Biochemist: How do you cover a greasy patch ringed by acidic side chains, while also satisfying the backbone of an exposed strand? That is the problem this site poses on the bacterial proteic killer suppression protein.

The target sequence is MQRKDRQAARKLEYVDLAVQLEDLKVPPGNRLHPLSGNRQGQHAISINDQWRICFRFEGGDAYEVEVCDYH

The starting nanobody binder is QVQLQESGGGLVAAGGSLRLSCAASGNISSIFFVGWYRQAPGKERELVASILTESLTKYADSVKGRFTISRDNAKNTVYLAMASLKPEDTAVYYCAASVTIKRLSAYGPEEDYKYWGQGTQVTVSS

The two are predicted to dock like this:
């Protein structure tokens, strides 16, 4: 079983349950942060050291959600 | 780009079993979740099952308890094990992969899937 898949499922649940972006600051392991460059306007939370969930958060929902590489 | 190739279809008697495979290649690290769809002649394409992880799966009501979706990430392959097959299961089965969910609260519709295989025919004889 891939550890990334279980971690990804839990992180998606956090994003789905959030009513505002600041909810995602907890737990601190989420490492919520804004993105820049070609992803400006998006945010991310960590899945693990290599992968994160990237999304645009608006109105209590997440848009254009995907798994992205840290680099 | 991601390429998907289905295999394992064929002709089987009612009550029989088949296992479909969907092998992924290319830039597969970006795949978010995988689904199986089917389309019978003259009908709309419909979701059969989808999988993000072994624990996060969805099934159409018509196949619950008979079909199982599973994932082998070491082989980059998703399987659909089909048991207790009925003539109504006759269709072309398509594998599809999502890399993006447009809106998380409404995830899983057909438009979330960017990559599609060519399909494999399953025919269940009475």
């Amino acid at each position: 079983m891939q550890r990334k898949d279980r971690q990804a499922a839990r992180k998606l649940e956090y994003v789905d349950l959030a009513v505002q972006l600041e909810d995602l600051k907890v737990p601190p392991g989420n490492r919520l942060h804004p993105l820049s460059g070609n992803r400006q306007g998006q945010h991310a939370i960590s899945i693990n050291d290599q992968w994160r969930i990237c999304f645009r958060f608006e109105g209590g929902d997440a848009y254009e959600v995907e798994v992205c590489d840290y680099h | 780009q991601v390429q998907l190739q289905e295999s394992g279809g064929g002709l089987v008697a009612a009550g029989g079993s088949l296992r479909l495979s969907c092998a992924a290649s290319g830039n597969i690290s970006s795949i978010f979740f995988v689904g199986w769809y089917r389309q019978a002649p003259g009908k709309e394409r419909e979701l059969v099952a989808s999988i993000l992880t072994e624990s996060l799966t969805k099934y159409a009501d018509s196949v619950k308890g008979r079909f199982t979706i599973s994932r082998d990430n070491a082989k980059n392959t998703v399987y659909l094990a089909m048991a207790s097959l009925k003539p109504e299961d006759t269709a072309v089965y398509y594998c599809a992969a999502s890399v993006t969910i447009k809106r998380l609260s409404a995830y899983g519709p057909e438009e979330d899937y960017k990559y599609w295989g060519q399909g494999t025919q399953v025919t269940v004889s009475s």

Structural biologist: All structures and binding outcomes here are computed, not measured. Numbering runs sequentially along each chain, with no antibody scheme, and mutations are always in the binder. Initially, its CDR2 loop faces the target's helical surface, CDR3 pairs with a strand, and CDR1 reaches both.

Biochemist: Take T to F at position 53 in CDR2, with R to I at position 103 in CDR3. T53 touches target D5, while R103 salt-bridges target D61 and rests on Y63. Is affinity likely to rise or fall?

Structural biologist: It is predicted to fall, and no reliable complex emerges. Phenylalanine may crowd the helix, and isoleucine cannot pair with an acid, so either could be responsible. The starting design remains the current lead.

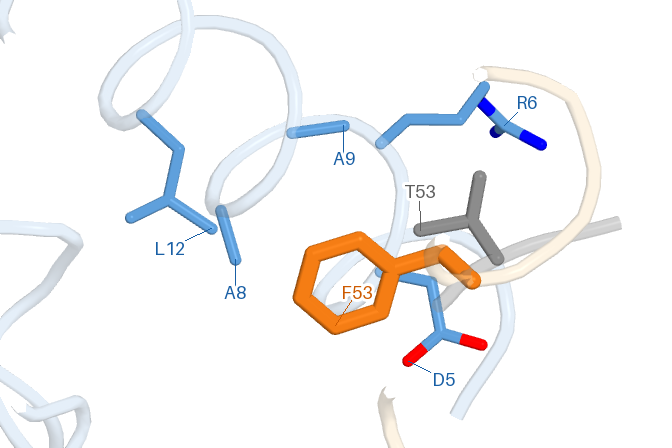
T to F at position 53 near target D5, A8, A9 and L12, with the old side chain gray, the new one orange and target residues blue. Only one of the repeated predictions is pictured each time, with dashes for its possible hydrogen bonds; the discussion ignores those that don't recur across predictions.

Biochemist: What do F to L at position 32 and T to I at position 53 do to the interaction? F32, in CDR1, lies against target L12, V65, E66 and V67, and T53 meets D5.

Structural biologist: They tighten it in the model, making this the current lead. L32 keeps only target V67, but I53 spreads across D5, A8, A9 and L12. Binder R71 also gains a salt bridge to target D5, E54 reaches target R6, and T100 reaches target E66. Replacing a hydroxyl with hydrocarbon plausibly suits that nonpolar helix face, though both mutations may contribute.

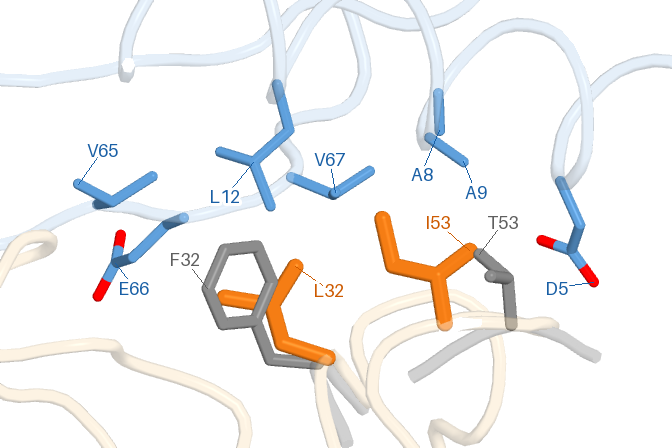
T to I at position 53 and F to L at position 32 near target A8, L12 and V67, with the old binder overlaid on the new pose.

Biochemist: Could L to F at position 32 and I to L at position 101 cost some grip? L32 touches target V67. I101, in CDR3, contacts target V65 and makes backbone hydrogen bonds with E64 and V65.

Structural biologist: Yes, the predicted grip loosens sharply, leaving the placement uncertain. Isoleucine's beta branch, a fork next to the backbone, favors strand geometry, so leucine may pair less well. The restored ring might also fit poorly now.

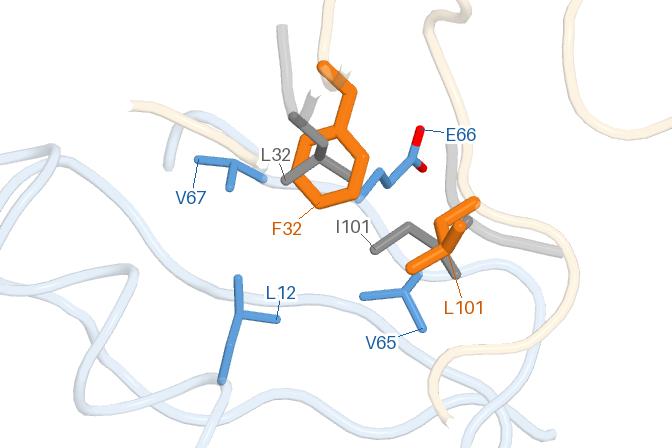
I to L at position 101 and L to F at position 32 near target L12, V65 and V67.

Biochemist: Is I to V at position 53, with S to P at position 105, harmful or helpful? I53 covers target D5, A8, A9 and L12. S105, in CDR3, hydrogen-bonds to target D61 through backbone and side chain.

Structural biologist: Very harmful, by prediction, with no dependable binding mode. Proline has neither a backbone NH nor a hydroxyl to offer, and valine may cover less of the helix.

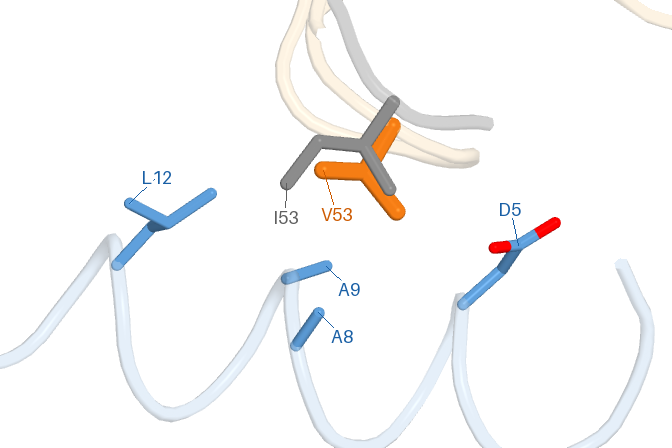
I to V at position 53 near target D5, A8, A9 and L12.

Biochemist: Now pair I to V at position 53, on that same helix patch, with L to R at position 104. L104, in CDR3, nestles among target L12, V15, D16 and A62, bonding to A62 backbone to backbone. Gain or loss?

Structural biologist: A large expected loss, without a trustworthy complex. Despite the nearby acid, arginine probably brings charge into too greasy a spot. The valine prevents a clean attribution.

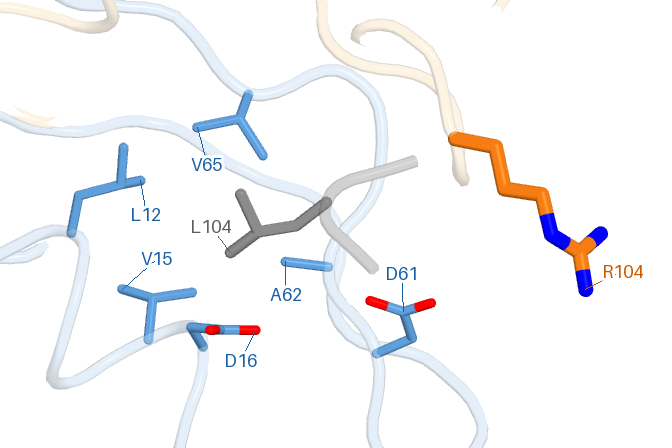
L to R at position 104 near target L12, V15 and D16, overlaid on the earlier pose.

Biochemist: What happens with L to Q at position 32, beside target V67, and L to R at position 104, between the target's helix and strand?

Structural biologist: The modelled interaction loosens greatly, and the binder finds no clear position. Both mutations put polar groups against hydrocarbon, which probably costs them water without supplying good partners.

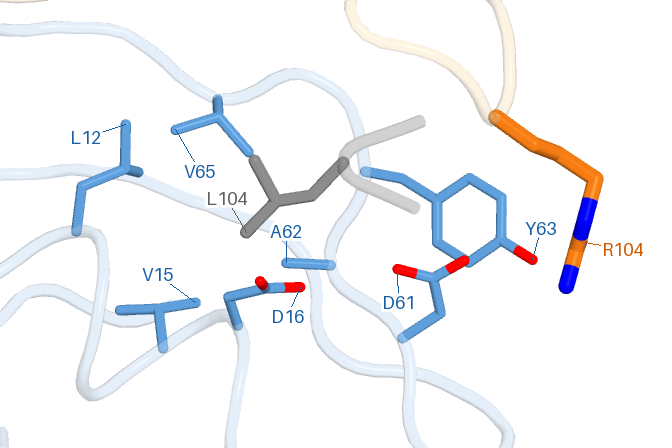
L to R at position 104 near target V15, A62 and V65, overlaid on the earlier pose.

Biochemist: Could L to I at position 32 and I to N at position 53 weaken the hold? L32 sits on target V67, and I53 on the helix around A8 and A9.

Structural biologist: Yes, severely in the prediction, with no convincing arrangement. I suspect the asparagine, since an amide poorly matches alanine methyl groups and the other mutation preserves hydrophobicity.

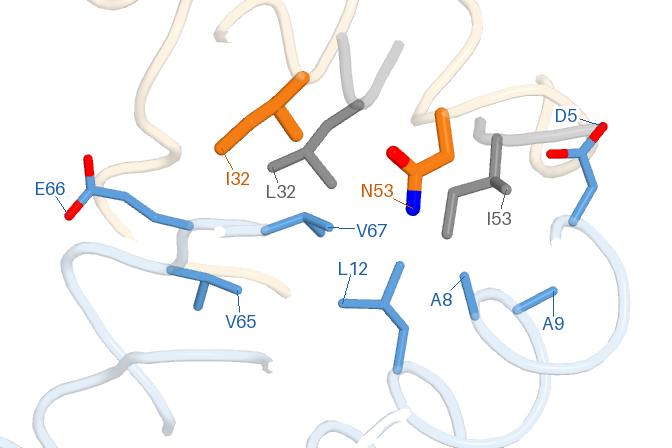
I to N at position 53 and L to I at position 32 near target A8, A9 and V67.

Biochemist: Do L to R at position 32 and I to L at position 53 hurt or help? Again the old contacts are target V67 and the helix from D5 to L12.

Structural biologist: They apparently hurt a great deal, and the computed complex is unreliable. Arginine seems ill suited to a valine neighbor, although leucine's different branching could also spoil the helix fit.

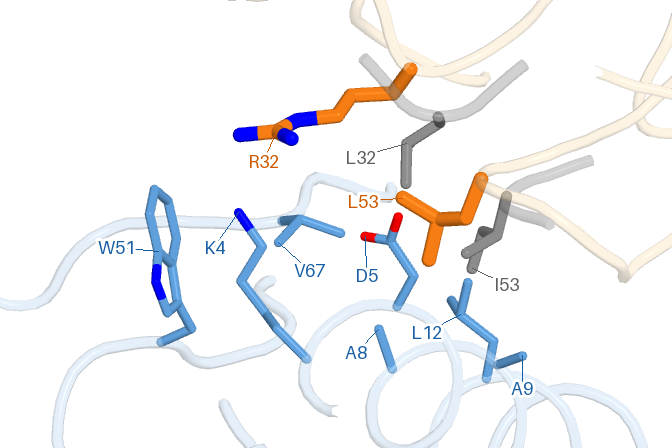
I to L at position 53 and L to R at position 32 near target A8, L12, W51 and V67.

Biochemist: Is affinity likely to rise with L to R at position 32 and S to Y at position 105? L32 contacts target V67, and S105 hydrogen-bonds to target D61.

Structural biologist: It is likely to drop steeply, and no pose is credible. The charge at 32 is again suspect. Tyrosine also carries its hydroxyl much farther out than serine, perhaps beyond target D61.

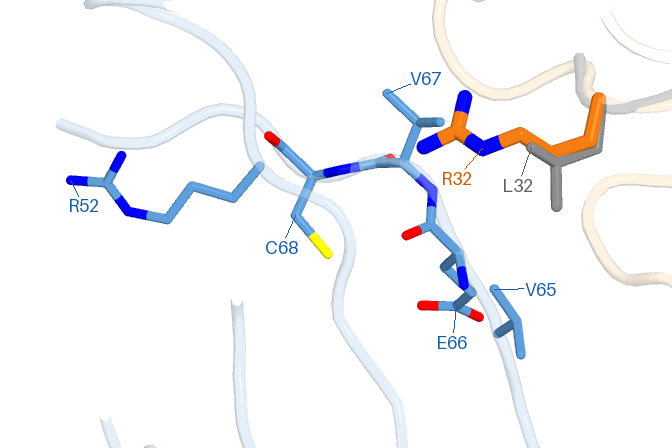
L to R at position 32 near target R52, E66 and V67, overlaid on the earlier pose.

Biochemist: What about T to N at position 100 and L to S at position 104? T100, in CDR3, lies along target E64 and E66, hydrogen-bonding to E66. L104 occupies the spot by target L12 and V15.

Structural biologist: The predicted interaction becomes far looser, with no settled geometry. Serine would leave that nonpolar surface uncovered, and asparagine favors strands less than threonine does.

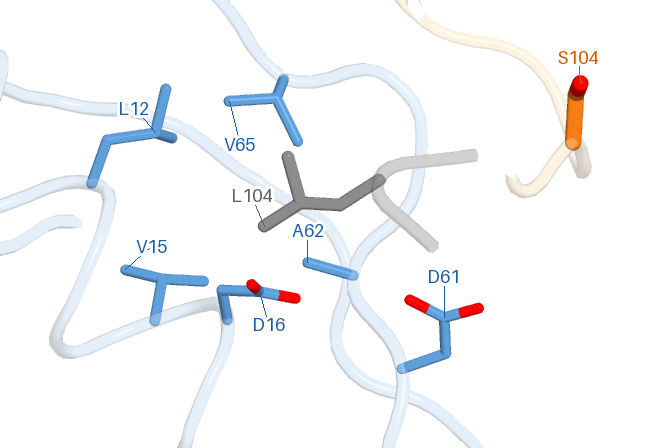
L to S at position 104 near target L12, V15 and A62, overlaid on the earlier pose.

Biochemist: Could L to V at position 52, in CDR2, and L to N at position 104 cost grip? Both leucines touch target L12, and L104 also meets V15, D16 and A62.

Structural biologist: Yes, the modelled grip is much weaker and the docking doubtful. Asparagine roughly matches leucine's shape, hinting that hydrophobicity matters at 104, but the shorter valine could also lose target L12.

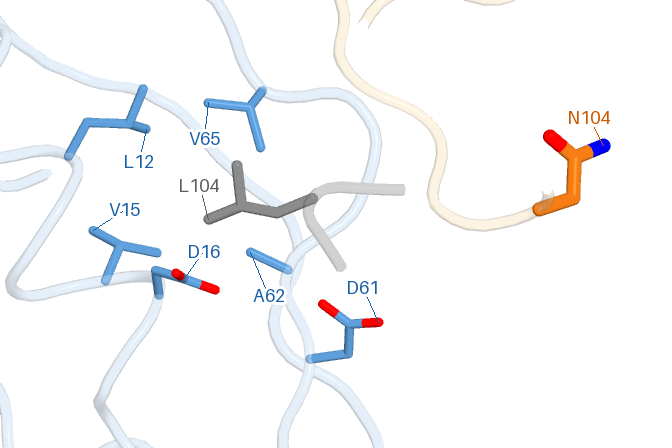
L to N at position 104 near target L12, V15 and A62, overlaid on the earlier pose.

Biochemist: Harmful or helpful: S to D at position 30, in CDR1, with L to G at position 104? S30 only grazes target V67, whereas L104 contacts both helix and strand.

Structural biologist: Strongly harmful, the prediction suggests, with no well-defined complex. Glycine removes the packing side chain and makes the loop floppier, while aspartate adds negative charge near an acidic surface.

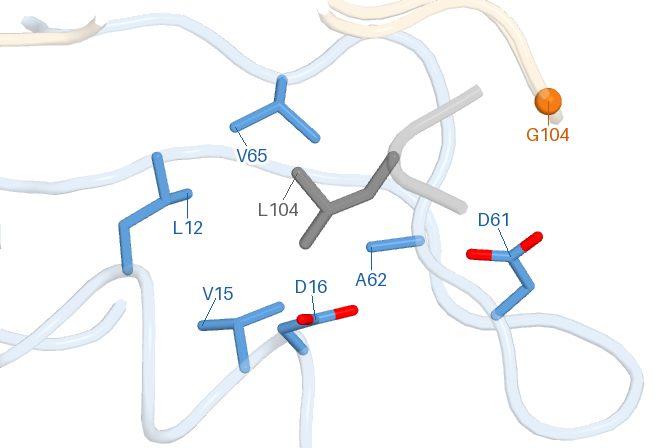
L to G at position 104 near target L12, V15 and A62, overlaid on the earlier pose.

Biochemist: Consider L to I at position 32 with E to S at position 54, in CDR2. L32 touches target V67. E54 lies against target D5 and R6, salt-bridging R6 and hydrogen-bonding to its backbone. Gain or loss?

Structural biologist: A predicted gain, so this becomes the current lead. I32 contacts target V65, E66 and V67, while S54 retains only D5. Broader strand packing may outweigh the lost salt bridge. It also makes asparagine the likelier culprit in the earlier mutant containing I32.

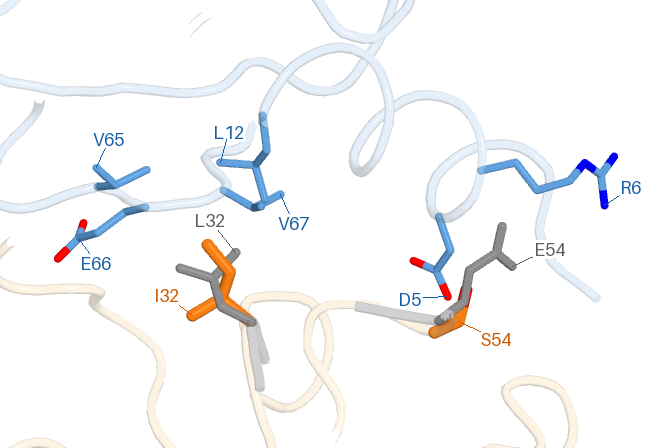
L to I at position 32 and E to S at position 54 near target D5, R6, V65 and V67.

Biochemist: What do S to E at position 54 and L to K at position 56 do? S54 touches target D5, and L56, also in CDR2, has no lasting contact in the current lead.

Structural biologist: They tighten the computed interaction, and both carry forward. E54 keeps target D5 and regains R6, including the backbone hydrogen bond. K56 forms a salt bridge with target D16, plausibly putting an idle position to use at the acidic rim. Their contributions cannot be separated.

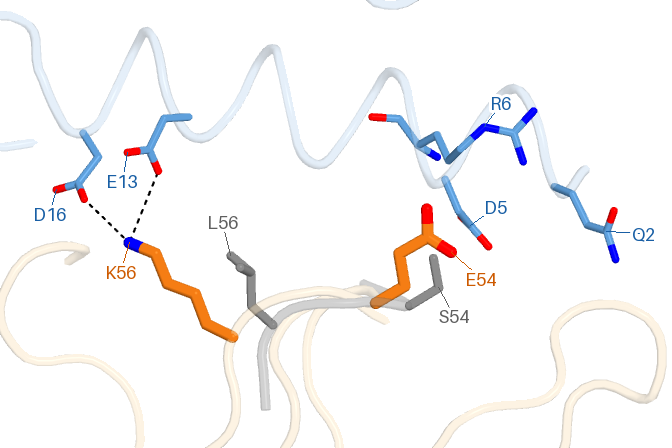
S to E at position 54 and L to K at position 56 near target D5, R6 and D16.

Biochemist: Could S to D at position 30 and I to A at position 101 loosen the grip? S30 now hydrogen-bonds to the backbone of target V67, and I101 pairs with the backbone of E64 and V65.

Structural biologist: Yes, a major loosening is expected, and the pose becomes uncertain. Aspartate lacks serine's hydrogen-bond donor. Alanine keeps its backbone groups but may hold the strand shape less well.

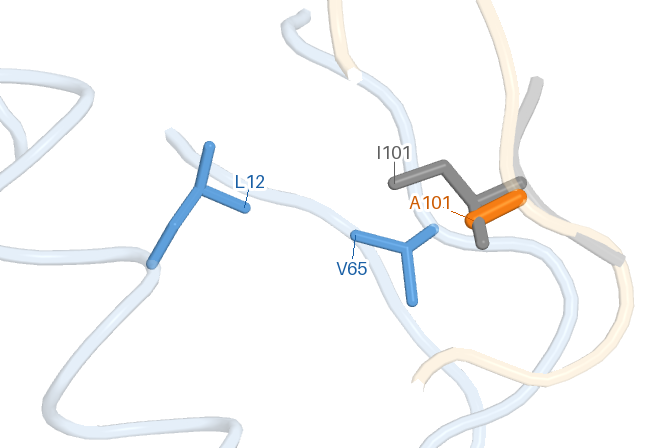
I to A at position 101 near target L12 and V65.

Biochemist: Are E to P at position 54 and I to M at position 101 harmful or helpful? E54 contacts target D5 and R6, and I101 bonds along the target strand.

Structural biologist: Very harmful in the model, which offers no secure placement. Serine is tolerated at 54, so losing glutamate seems an insufficient explanation. Proline may distort CDR2, or unbranched methionine may weaken the strand pairing.

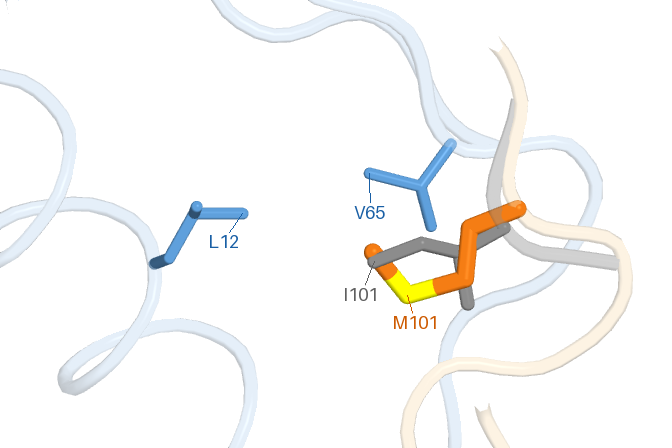
I to M at position 101 near target L12 and V65.

Biochemist: Which way does affinity go with T to R at position 100 and R to V at position 103? T100 contacts target E64 and E66, while R103 engages target D61 and Y63.

Structural biologist: Far down, by prediction. Neither new residue holds a steady contact, binder S30 loses its bond to target V67, and I32 leaves V65 and V67. Moving the positive charge apparently cannot replace the original salt bridge and threonine hydrogen bond, and the disruption reaches CDR1.

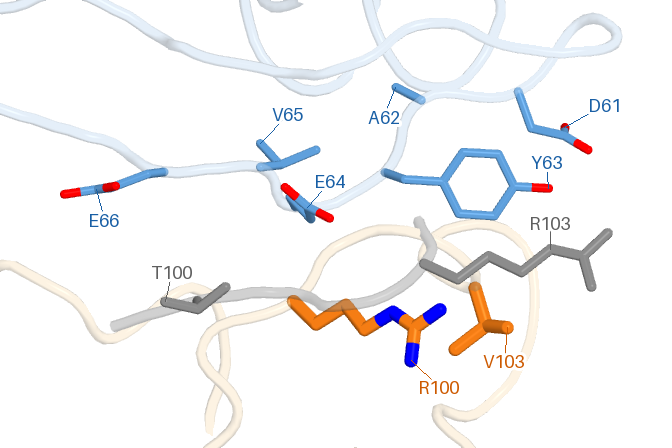
T to R at position 100 and R to V at position 103 near target D61, Y63, E64 and E66.

Biochemist: What do I to M at position 101 and L to Y at position 104 do? Both old residues pair with the target strand, and L104 also touches L12, V15 and D16.

Structural biologist: They greatly loosen the predicted interaction, leaving no believable complex. Tyrosine may be too bulky or polar there, but methionine at 101 remains equally suspect.

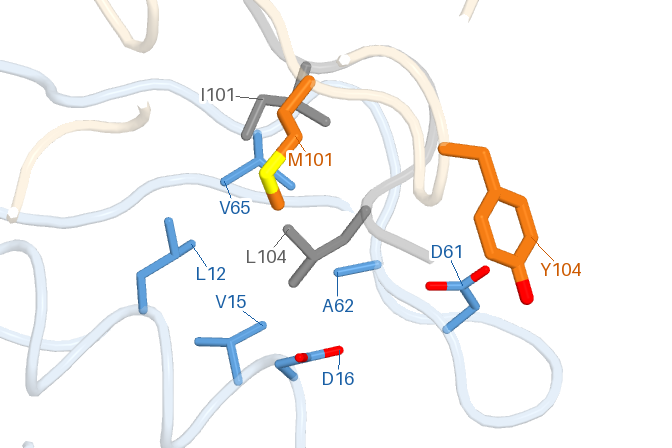
L to Y at position 104 and I to M at position 101 near target L12, V15 and V65, overlaid on the earlier pose.

Biochemist: Could S to G at position 29 and S to H at position 105 cost grip? S29, in CDR1, touches target W51 and hydrogen-bonds to K4 through its backbone. S105 bonds to target D61.

Structural biologist: No, the modelled grip tightens, making this the current lead. G29 keeps the bond to target K4 but loses W51. H105 retains the backbone bond to target D61, rests against it, and hydrogen-bonds to both side chain and backbone of D16. Bridging those acids plausibly helps, though glycine may contribute too.

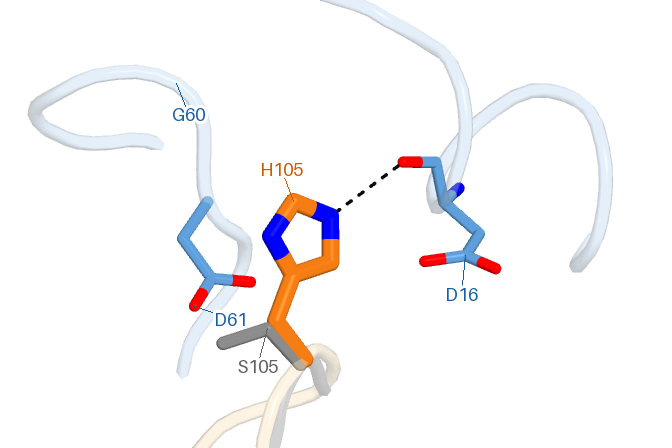
S to H at position 105 near target D16, G60 and D61.

Biochemist: Which design comes out best overall?

Structural biologist: That one, with a confidently modelled interface and far better predicted binding than the start. It carries G29, I32, I53, K56 and H105 as its differences, with E54 restored.

Its sequence is QVQLQESGGGLVAAGGSLRLSCAASGNIGSIIFVGWYRQAPGKERELVASILIESKTKYADSVKGRFTISRDNAKNTVYLAMASLKPEDTAVYYCAASVTIKRLHAYGPEEDYKYWGQGTQVTVSS

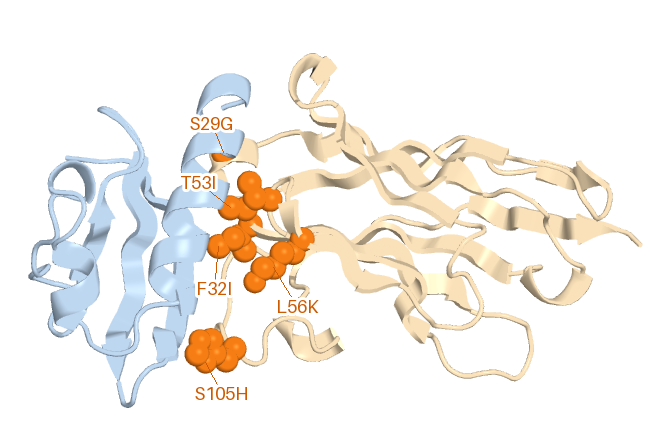
The whole final complex, with the target pale blue, the binder pale orange and side chains differing from the start as orange spheres.

Biochemist: So what does this target want from a binder?

Structural biologist: The predictions favor an aliphatic center: binder I53 and L52 on the target helix around L12, I32 on target V65 and V67, and L104 beside target V15 and A62. They also favor CDR3 backbone pairing with the target strand, through residues 101, 102 and 104, with beta-branched side chains at 100 and 101.

Around the rim they favor positive charges and hydrogen-bond donors: binder R71 for target D5, K56 for D16, R103 for D61, T100 for E66, and H105 between D16 and D61. Position 54 accepts glutamate or serine.

Because mutations come in pairs, individual blame is tentative. Still, the predictions argue against polar or charged residues at 32, 53 and 104, aspartate at 30, proline at 54 or 105, and giving up I101, R103 or L104. Even at 53, being hydrophobic may not suffice without isoleucine's shape.